# Reading an antibody interface with a glyoxalase-like domain protein

A lone tryptophan stands out in the binding site of our target, a glyoxalase-like domain protein from Actinomycetes. It lies among strands rich in methionines and aromatic rings, bordered by loops carrying prolines and acidic residues. The binder is an antibody Fv.

Target sequence: MALKLTMIYQPVADLDRAVTFYRDTLGWDEAWRMGDTTAAFKIPDSEIEVMLDIPTDDPHGQSGFYEVADVDAYFAEKKDSVDFVVQPMDLPPIRYAAFKDPDGNVFRIYHSTDEAPEG

Starting binder: VH: QVQLVQSGAEVKKPGSSVKVSCKASGGTDVAVIYSWVRQAPGQGLEYLGEVDTVTDRTNYNKKFKGRVTITADKSTSTAYMELSSLRSEDTAVYYCARTDYIIKAFFDPFAYWGQGTMVTVSS VL: DVVMTQSPLSLPVTLGQPASISCRSSQSLVVGFNYSVLNWFQQRPGQSPRRLIYKVSYRSSGVPDRFSGSGSGTDFTLKISRVEAEDVGVYYCMQDVQYPYTFGQGTKLEIK

Predicted starting complex, target first:
């Protein structure tokens, strides 16, 4: 099952300072923002965004978000050979999991859950 | 299942302060935000602010001009909202609400609410 | 501040009939992964609010499937397919994209 990089997740200590860097120093276009904790920028000439987020105690740090066709199927296929640090879970609007390579580098995988209720 | 239990009703004089507590029981090993919302008699809902218990960041509605202080004690799973320099228009029911997250961009907003605390400001 | 406007403000409904509540934001509520976020709360008489719907269309646990949410960008709708007596109360939409978070004025649902 293929993984497609769609977003780079980058924890930042100070969102305003980070936004100033991406917007003013790099000249990138802001894609969206949530509150004072999260902002995303379009990487020029790319479909990939950089998501800047105030860090938590979450140990996973900087990583890619990779779209996969089905998170649960990918987990079932790989679970005996890959160290999943987050097992499949709902994080609307996505289904989400995360795993590590042998050096501890984190992959965040997801698929969109388009859960419009049936009328 | 998370339950939020707030402290009891308060009657206060203008110019004084009130501190309302919100204690959580049950829960998960996730990051927690406690938000405070008030409702004056016969009126709609108004957001006061919040505290993120992992980062200690706060956000306050500037309408209250620094009269609101929101804190949390992680060891007791209790959030507090203090409103100072009380006026009669601060008479309202004050609610706490809880947001959980693992990744902030995907937080689970206002999933749990306390029962409300009536604060009456009268001379 | 983002202004949230609900319509109607008063909604008398016959038992068993559908109901629909509109919510419009003064700014786009689109966020990452090209989704919109918008929340709906129910406040029954004498009770605290409870969340019905979050992120436009996701029902909270224990919310009957007769409640549904839809919309994107600036225009959102809460629908009740068949109104029941326990649905009496005030319904609020809320945006949580930009501080301060803001609520609509509320829609009071009553049985005719």
């Amino acid at each position: 099952m293929a993984l497609k990089l769609t977003m780079i997740y980058q924890p930042v200590a100070d969102l305003d300072r980070a936004v100033t860097f991406y917007r003013d120093t790099l000249g990138w276009d802001e894609a969206w923002r949530m509150g004072d904790t999260t902002a995303a920028f379009k990487i020029p000439d790319s479909e990939i965004e950089v998501m800047l987020d105030i860090p938590t105690d979450d140990p996973h740090g900087q990583s890619g978000f990779y779209e996969v066709a089905d998170v649960d199927a990918y987990f079932a296929e790989k679970k005996d050979s890959v160290d999943f640090v987050v097992q499949p879970m709902d994080l609307p609007p996505i289904r989400y999991a995360a795993f590590k390579d042998p050096d501890g580098n984190v992959f965040r995988i997801y698929h969109s859950t388009d859960e419009a209720p049936e009328g | 299942q998370v339950q939020l239990v707030q402290s009891g009703a308060e009657v206060k004089k203008p110019g004084s302060s009130v501190k309302v507590s919100c204690k959580a029981s049950g829960g998960t090993d996730v990051a927690v935000i406690y938000s405070w919302v008030r409702q004056a008699p016969g009126q709609g809902l108004e957001y006061l602010g919040e505290v993120d218990t992992v980062t200690d960041r706060t956000n306050y509605n500037k309408k209250f001009k620094g009269r609101v202080t929101i804190t949390a004690d992680k060891s007791t799973s209790t959030a507090y909202m203090e409103l100072s320099s009380l006026r009669s228009e601060d008479t309202a029911v004050y609610y706490c609400a809880r947001t959980d997250y693992i990744i902030k961009a995907f937080f689970d907003p206002f999933a749990y609410w306390g029962q409300g605390t009536m604060v009456t400001v009268s001379s | 501040d983002v202004v949230m406007t609900q319509s109607p403000l008063s909604l008398p409904v016959t038992l068993g009939q559908p109901a629909s509540i509109s919510c419009r934001s003064s700014q786009s509520l689109v966020v990452g992964f090209n989704y919109s976020v918008l929340n709906w709360f129910q406040q029954r008489p004498g009770q605290s609010p409870r969340r019905l719907i979050y992120k436009v269309s996701y029902r909270s646990s224990g919310v009957p499937d007769r409640f549904s949410g839809s919309g994107s960008g600036t225009d959102f709708t809460l629908k009740i397919s068949r109104v029941e007596a326990e649905d009496v109360g005030v319904y609020y939409c809320m945006q949580d994209v930009q501080y301060p978070y803001t609520f609509g004025q509320g829609t009071k649902l009553e049985i005719k």

HC and LC mark the binder's heavy and light chains, and numbering runs sequentially along each chain, not by an antibody scheme. Every structure and every effect on binding described here is computed, not measured.

## 1. LC Val97 to Leu

Compared with the starting design, LC Val97 to Leu is predicted to bind better. This CDR-L3 residue makes a backbone-to-backbone hydrogen bond with target Gly35 with either side chain. The differences lie elsewhere: HC Ala105 now meets target Met51 and LC Val31 meets target Trp32, while LC Tyr35 loses a hydrogen bond to target Ser112. The longer leucine may help neighbouring loops settle onto the hydrophobic strands. We carry it forward.

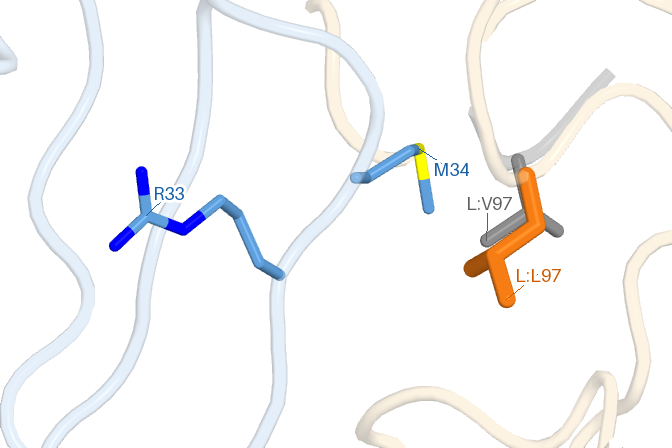
LC Val97 to Leu beside target Arg33 and Met34, with the old side chain gray, the new one orange and target residues blue. Only one of the repeated predictions is pictured each time, with dashes for its possible hydrogen bonds; the text counts only contacts that most of the models share.

## 2. HC Lys104 to His

The HC Lys104 to His variant is modelled to engage the target more strongly than the best design so far. In CDR-H3, lysine lies against target Thr37 and Thr56. Histidine keeps the first contact and trades the second for target Ile54, also hydrogen bonding to its backbone. Elsewhere, LC Leu97 reaches target Met34. A compact polar ring plausibly fits this spot better than a long, flexible chain. Histidine stays.

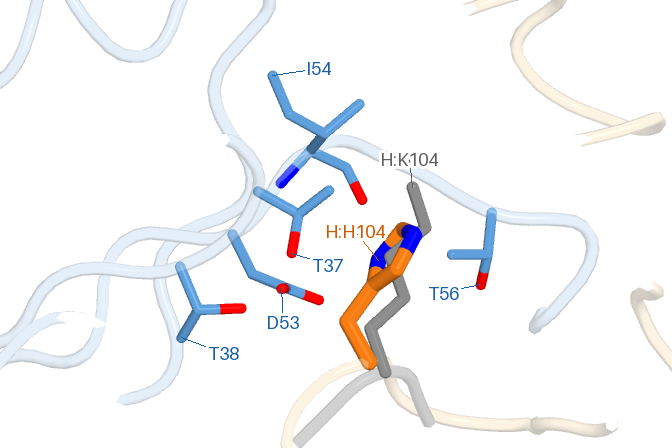
HC Lys104 to His among target Thr37, Thr38, Asp53, Ile54 and Thr56.

## 3. LC Tyr58 to Phe

With LC Tyr58 to Phe, predicted binding stays put. This CDR-L2 tyrosine rests on target Pro92 and Pro93 and hydrogen bonds to the backbone and side chain of target Thr113. Phenylalanine keeps the proline contacts but has no hydroxyl for bonding. Those bonds seem to add little, perhaps because water can replace them. We retain tyrosine.

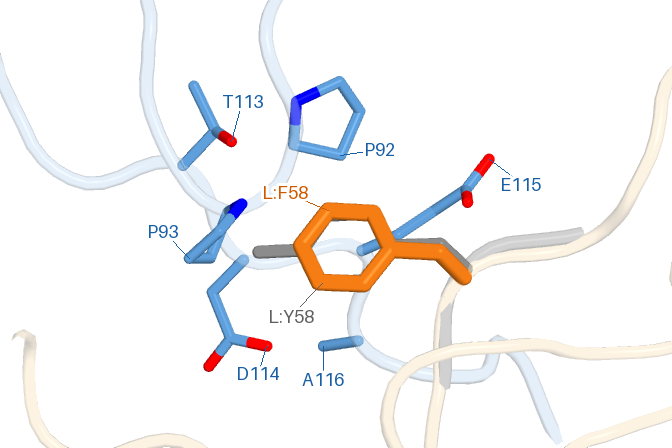
LC Tyr58 to Phe near target Pro92, Pro93 and Thr113 through Ala116.

## 4. HC His104 to Thr

Against the best design so far, HC His104 to Thr is predicted to be worse. Threonine still touches target Thr37 and forms hydrogen bonds to target Thr38 and Asp53, but it lets go of target Ile54. LC Leu97 also leaves target Met34, while HC Ile103 gains target Tyr9. The new bonds apparently cannot make up for the reach of the ring, so histidine remains.

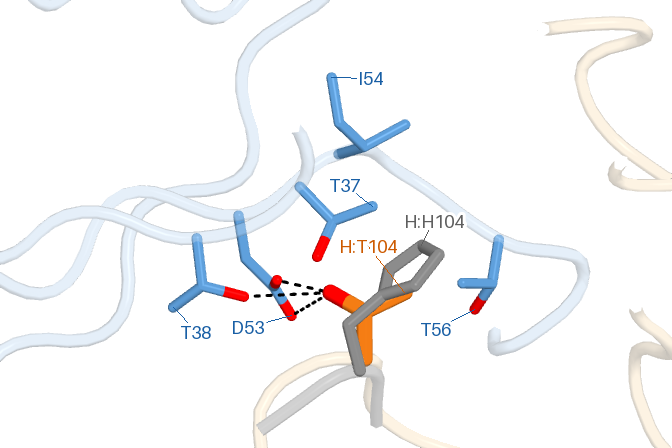
HC His104 to Thr with target Thr37, Thr38, Asp53 and Ile54.

## 5. HC Phe106 to Ile

The HC Phe106 to Ile variant is expected to hold the target far less strongly than the best design so far. The CDR-H3 ring sits among target Phe65, Leu91, Pro93 and Ile94. Isoleucine exchanges target Pro93 for Tyr96, and its neighbours rearrange: HC Ile103 leaves target Tyr96, and HC His104 loses its bond to target Ile54. Both side chains are hydrophobic, which suggests that this patch needs the breadth of a flat ring. Phenylalanine is kept.

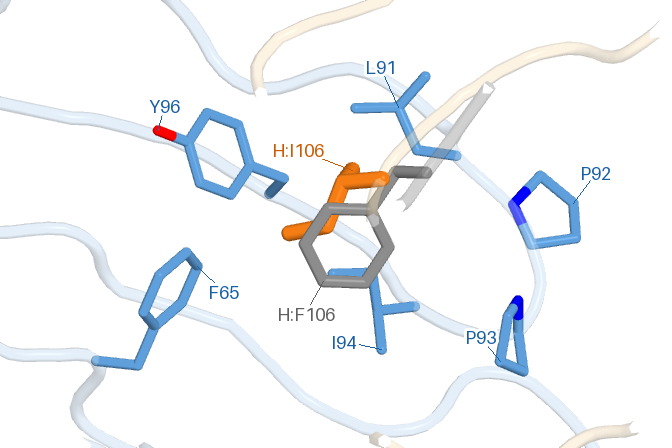
HC Phe106 to Ile among target Phe65, Leu91, Pro93, Ile94 and Tyr96.

## 6. LC Tyr99 to Leu

LC Tyr99 to Leu leaves computed binding about where it was. Either side chain at this CDR-L3 position lies against the target loop at Gly35 and Asp36. Here an aliphatic group appears able to do the ring's job. With no advantage to the mutation, we keep tyrosine.

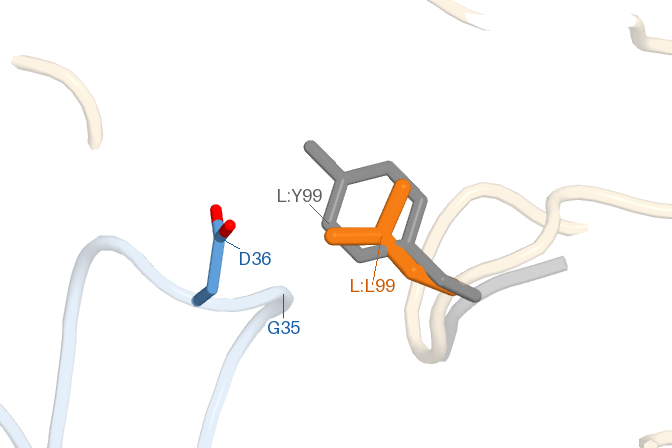
LC Tyr99 to Leu beside target Gly35 and Asp36.

## 7. HC Ile102 to Tyr and LC Tyr35 to Lys

Together, HC Ile102 to Tyr and LC Tyr35 to Lys are predicted to be roughly equivalent to the best design so far. In CDR-H3, isoleucine touches target Met89 and Leu91. Tyrosine extends this to target Val86 and Tyr96 and hydrogen bonds to target Asp58, though a backbone bond to target Thr56 disappears. In CDR-L1, lysine meets target Pro93 as tyrosine did.

Packing is lost between LC Lys55 and target Pro92, and between LC Leu97 and target Met34. Gains and losses may cancel, or each mutation may be neutral. Neither is carried forward.

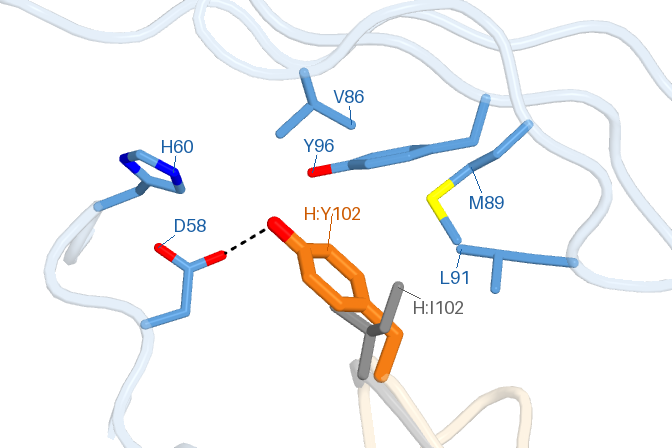
HC Ile102 to Tyr with target Asp58, Val86, Met89, Leu91 and Tyr96.

## 8. HC Thr55 to Val and LC Lys55 to Ser

The variant combining HC Thr55 to Val and LC Lys55 to Ser is modelled to bind much more weakly than the best design so far. In CDR-H2, valine preserves threonine's contact with target Ile54. In CDR-L2, lysine lies along target Pro92 and hydrogen bonds to its backbone, whereas the short serine only grazes target Pro92 and Pro93. HC Phe106 also loses target Pro93, and HC Ile103 moves from target Tyr96 to Phe65.

A looser hold on the proline loop is a reasonable explanation, but the paired mutations prevent us from assigning the loss to either. Both are dropped.

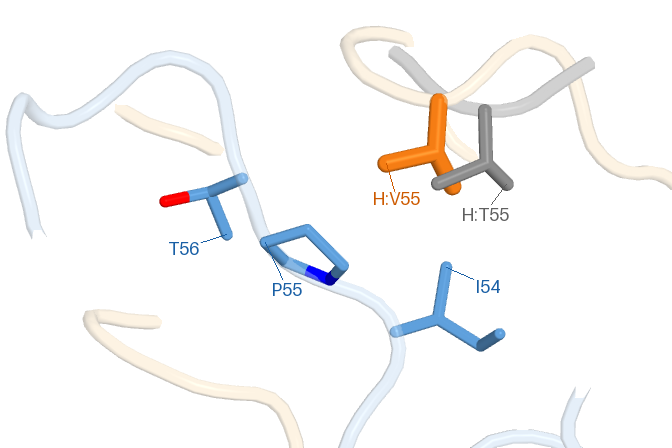
HC Thr55 to Val near target Ile54, Pro55 and Thr56.

## 9. LC Phe33 to Val

With LC Phe33 to Val, predicted binding falls sharply. Phenylalanine reaches from CDR-L1 to target Met7, Phe65 and Tyr110, while valine finds no lasting contact. The binder shifts on the target, and although CDR-H3 picks up new packing, target Asp36 loses its salt bridge with HC Arg57 and its hydrogen bond with HC Asn59. The ring probably anchors the orientation of the whole Fv, and we keep it.

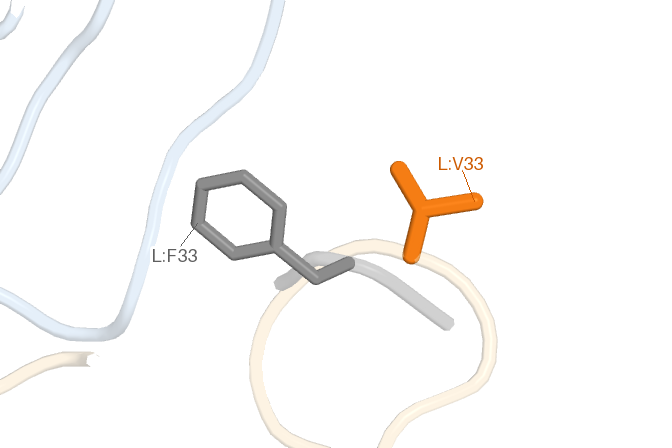
LC Phe33 to Val, with the earlier binder superimposed on the new pose.

## 10. LC Tyr54 to Phe

LC Tyr54 to Phe is computed to be on a par with the best design so far. This framework residue leans on target Pro92 with or without its hydroxyl, so the ring seems sufficient for the contact. Tyrosine stays.

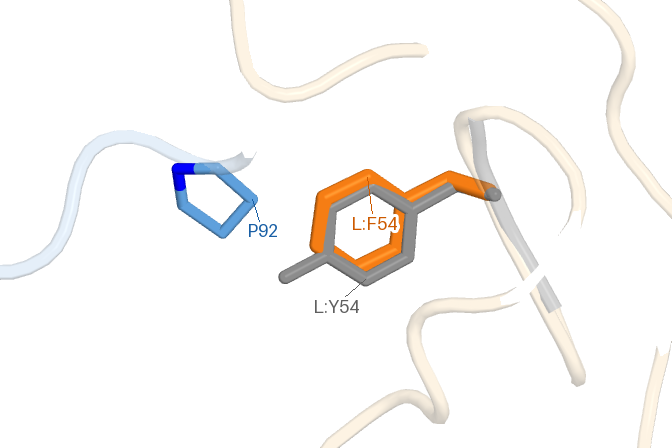
LC Tyr54 to Phe beside target Pro92.

## 11. HC Ala105 to Ile and HC Phe107 to Ser

The variant with HC Ala105 to Ile and HC Phe107 to Ser is predicted to engage the target more strongly than the best design so far. Both positions lie in CDR-H3. Alanine reaches only target Met51, whereas isoleucine also covers target Trp32 and Met34. Serine gives up phenylalanine's contact with target Met34. Nearby, HC Arg57 gains target Ile54, and HC His104 settles against target Asp53 while losing its bond to the target Ile54 backbone.

Fuller packing of the tryptophan and methionine patch could explain the gain, although we cannot separate the two contributions. Both mutations go forward.

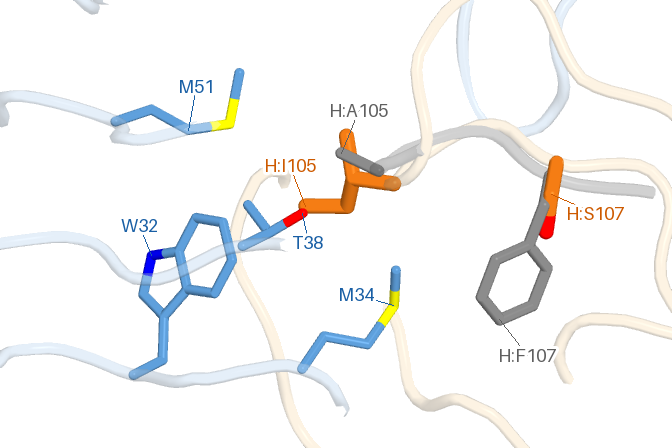
HC Ala105 to Ile and HC Phe107 to Ser with target Trp32, Met34, Thr38 and Met51.

## 12. HC Ile105 to Gly

HC Ile105 to Gly sends expected binding steeply down. Where isoleucine spans target Trp32, Met34 and Met51, glycine merely brushes target Met34 and Thr38. HC His104 regains its bond to target Ile54 but stops packing against target Asp53. The likely cost is an unfilled hydrophobic patch, perhaps compounded by a more flexible loop. We keep isoleucine.

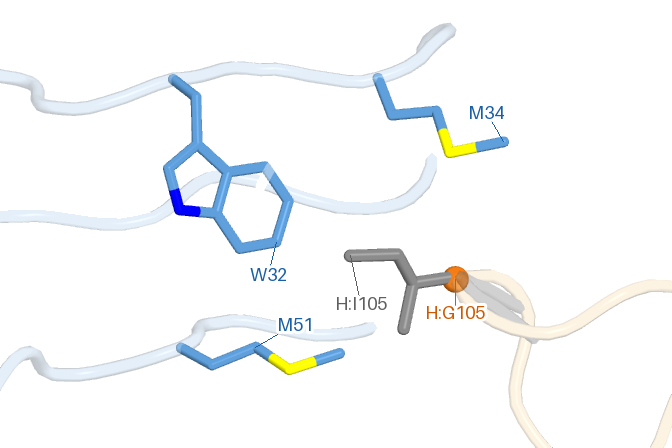
HC Ile105 to Gly facing target Trp32, Met34 and Met51.

## 13. HC Ile102 to Lys

Set against the best design so far, HC Ile102 to Lys is predicted to be about equal. Isoleucine here touches target Asp58 and Met89. Lysine keeps the methionine contact, presumably through its hydrocarbon stem, and its backbone bonds to target Thr56. No salt bridge appears despite the acidic loop nearby. The position looks tolerant, and isoleucine remains.

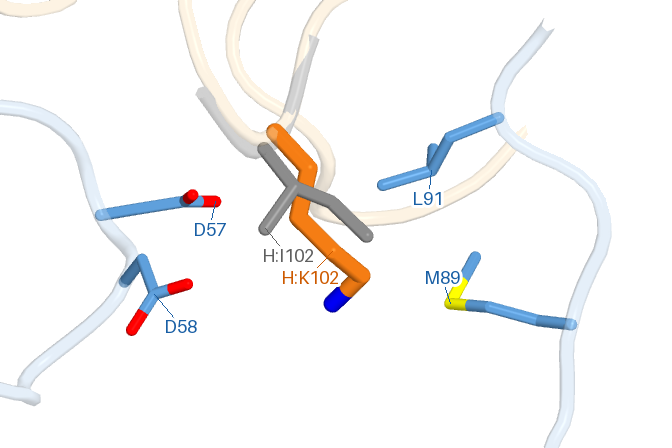
HC Ile102 to Lys near target Asp57, Asp58, Met89 and Leu91.

## 14. LC Ser61 to Arg

The LC Ser61 to Arg variant is modelled to bind about as strongly as the best design so far. Neither side chain at this CDR-L2 position makes a persistent contact with the target, so the added charge appears to find no partner. Serine is retained.

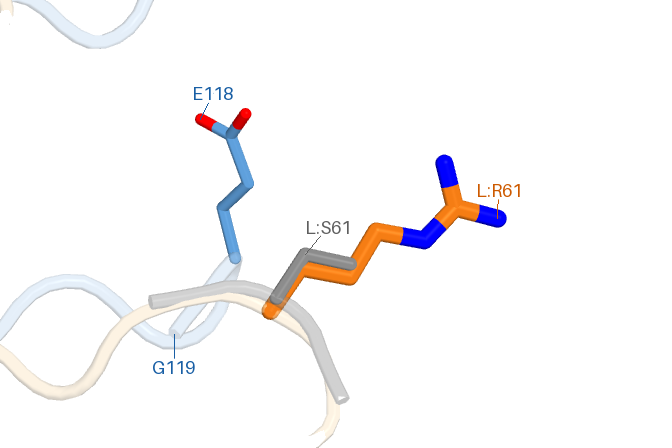
LC Ser61 to Arg with target Glu118 and Gly119.

## 15. LC Tyr58 to Val and LC Tyr99 to Trp

With LC Tyr58 to Val and LC Tyr99 to Trp, predicted binding holds about level. Valine keeps target Pro92 but gives up target Pro93, Glu115 and Ala116, along with the hydrogen bonds to target Thr113. Tryptophan only skims target Asp36, where tyrosine covered target Gly35 and Asp36. LC Lys55 gains target Pro93, which may compensate, or the lost contacts may simply be worth little. Neither mutation is adopted.

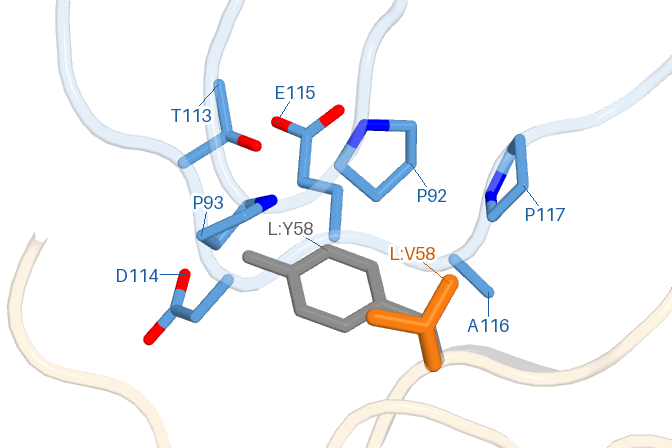
LC Tyr58 to Val near target Pro92, Pro93 and Thr113 through Pro117.

## What this target wants from a binder

The best design overall is variant 11, which carries LC Val97 to Leu, HC Lys104 to His, HC Ala105 to Ile and HC Phe107 to Ser. It is predicted to bind far better than the starting design, and its interface is modelled with confidence.

Final binder: VH: QVQLVQSGAEVKKPGSSVKVSCKASGGTDVAVIYSWVRQAPGQGLEYLGEVDTVTDRTNYNKKFKGRVTITADKSTSTAYMELSSLRSEDTAVYYCARTDYIIHIFSDPFAYWGQGTMVTVSS VL: DVVMTQSPLSLPVTLGQPASISCRSSQSLVVGFNYSVLNWFQQRPGQSPRRLIYKVSYRSSGVPDRFSGSGSGTDFTLKISRVEAEDVGVYYCMQDLQYPYTFGQGTKLEIK

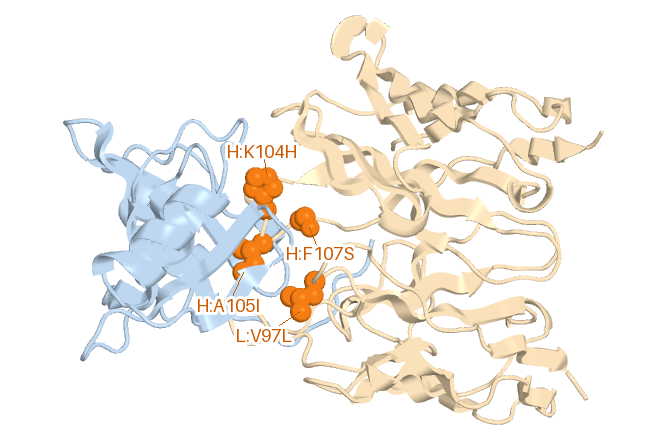
The final complex, with the target pale blue, the binder pale orange and side chains that differ from the start as orange spheres.

The predictions favor well-fitted hydrophobic side chains on the target's strands. They call for an aromatic ring at HC 106 against target Phe65, Leu91 and Ile94, another at LC 33 against target Met7, Phe65 and Tyr110, and a bulky aliphatic residue at HC 105 against target Trp32, Met34 and Met51. With isoleucine there, serine suffices at HC 107.

Around this core, they favor histidine over lysine or threonine at HC 104, and leucine over valine at LC 97. Keeping LC Lys55 on target Pro92 is prudent, although its replacement is seen only alongside an HC Thr55 mutation. HC 102 and LC 35, 54, 58, 61 and 99 appear tolerant of the substitutions tried.

Avoid shrinking the core side chains or replacing their rings with branched aliphatic groups. In these predictions, an extra hydrogen bond or charge is no reliable substitute for a side chain that fills its place.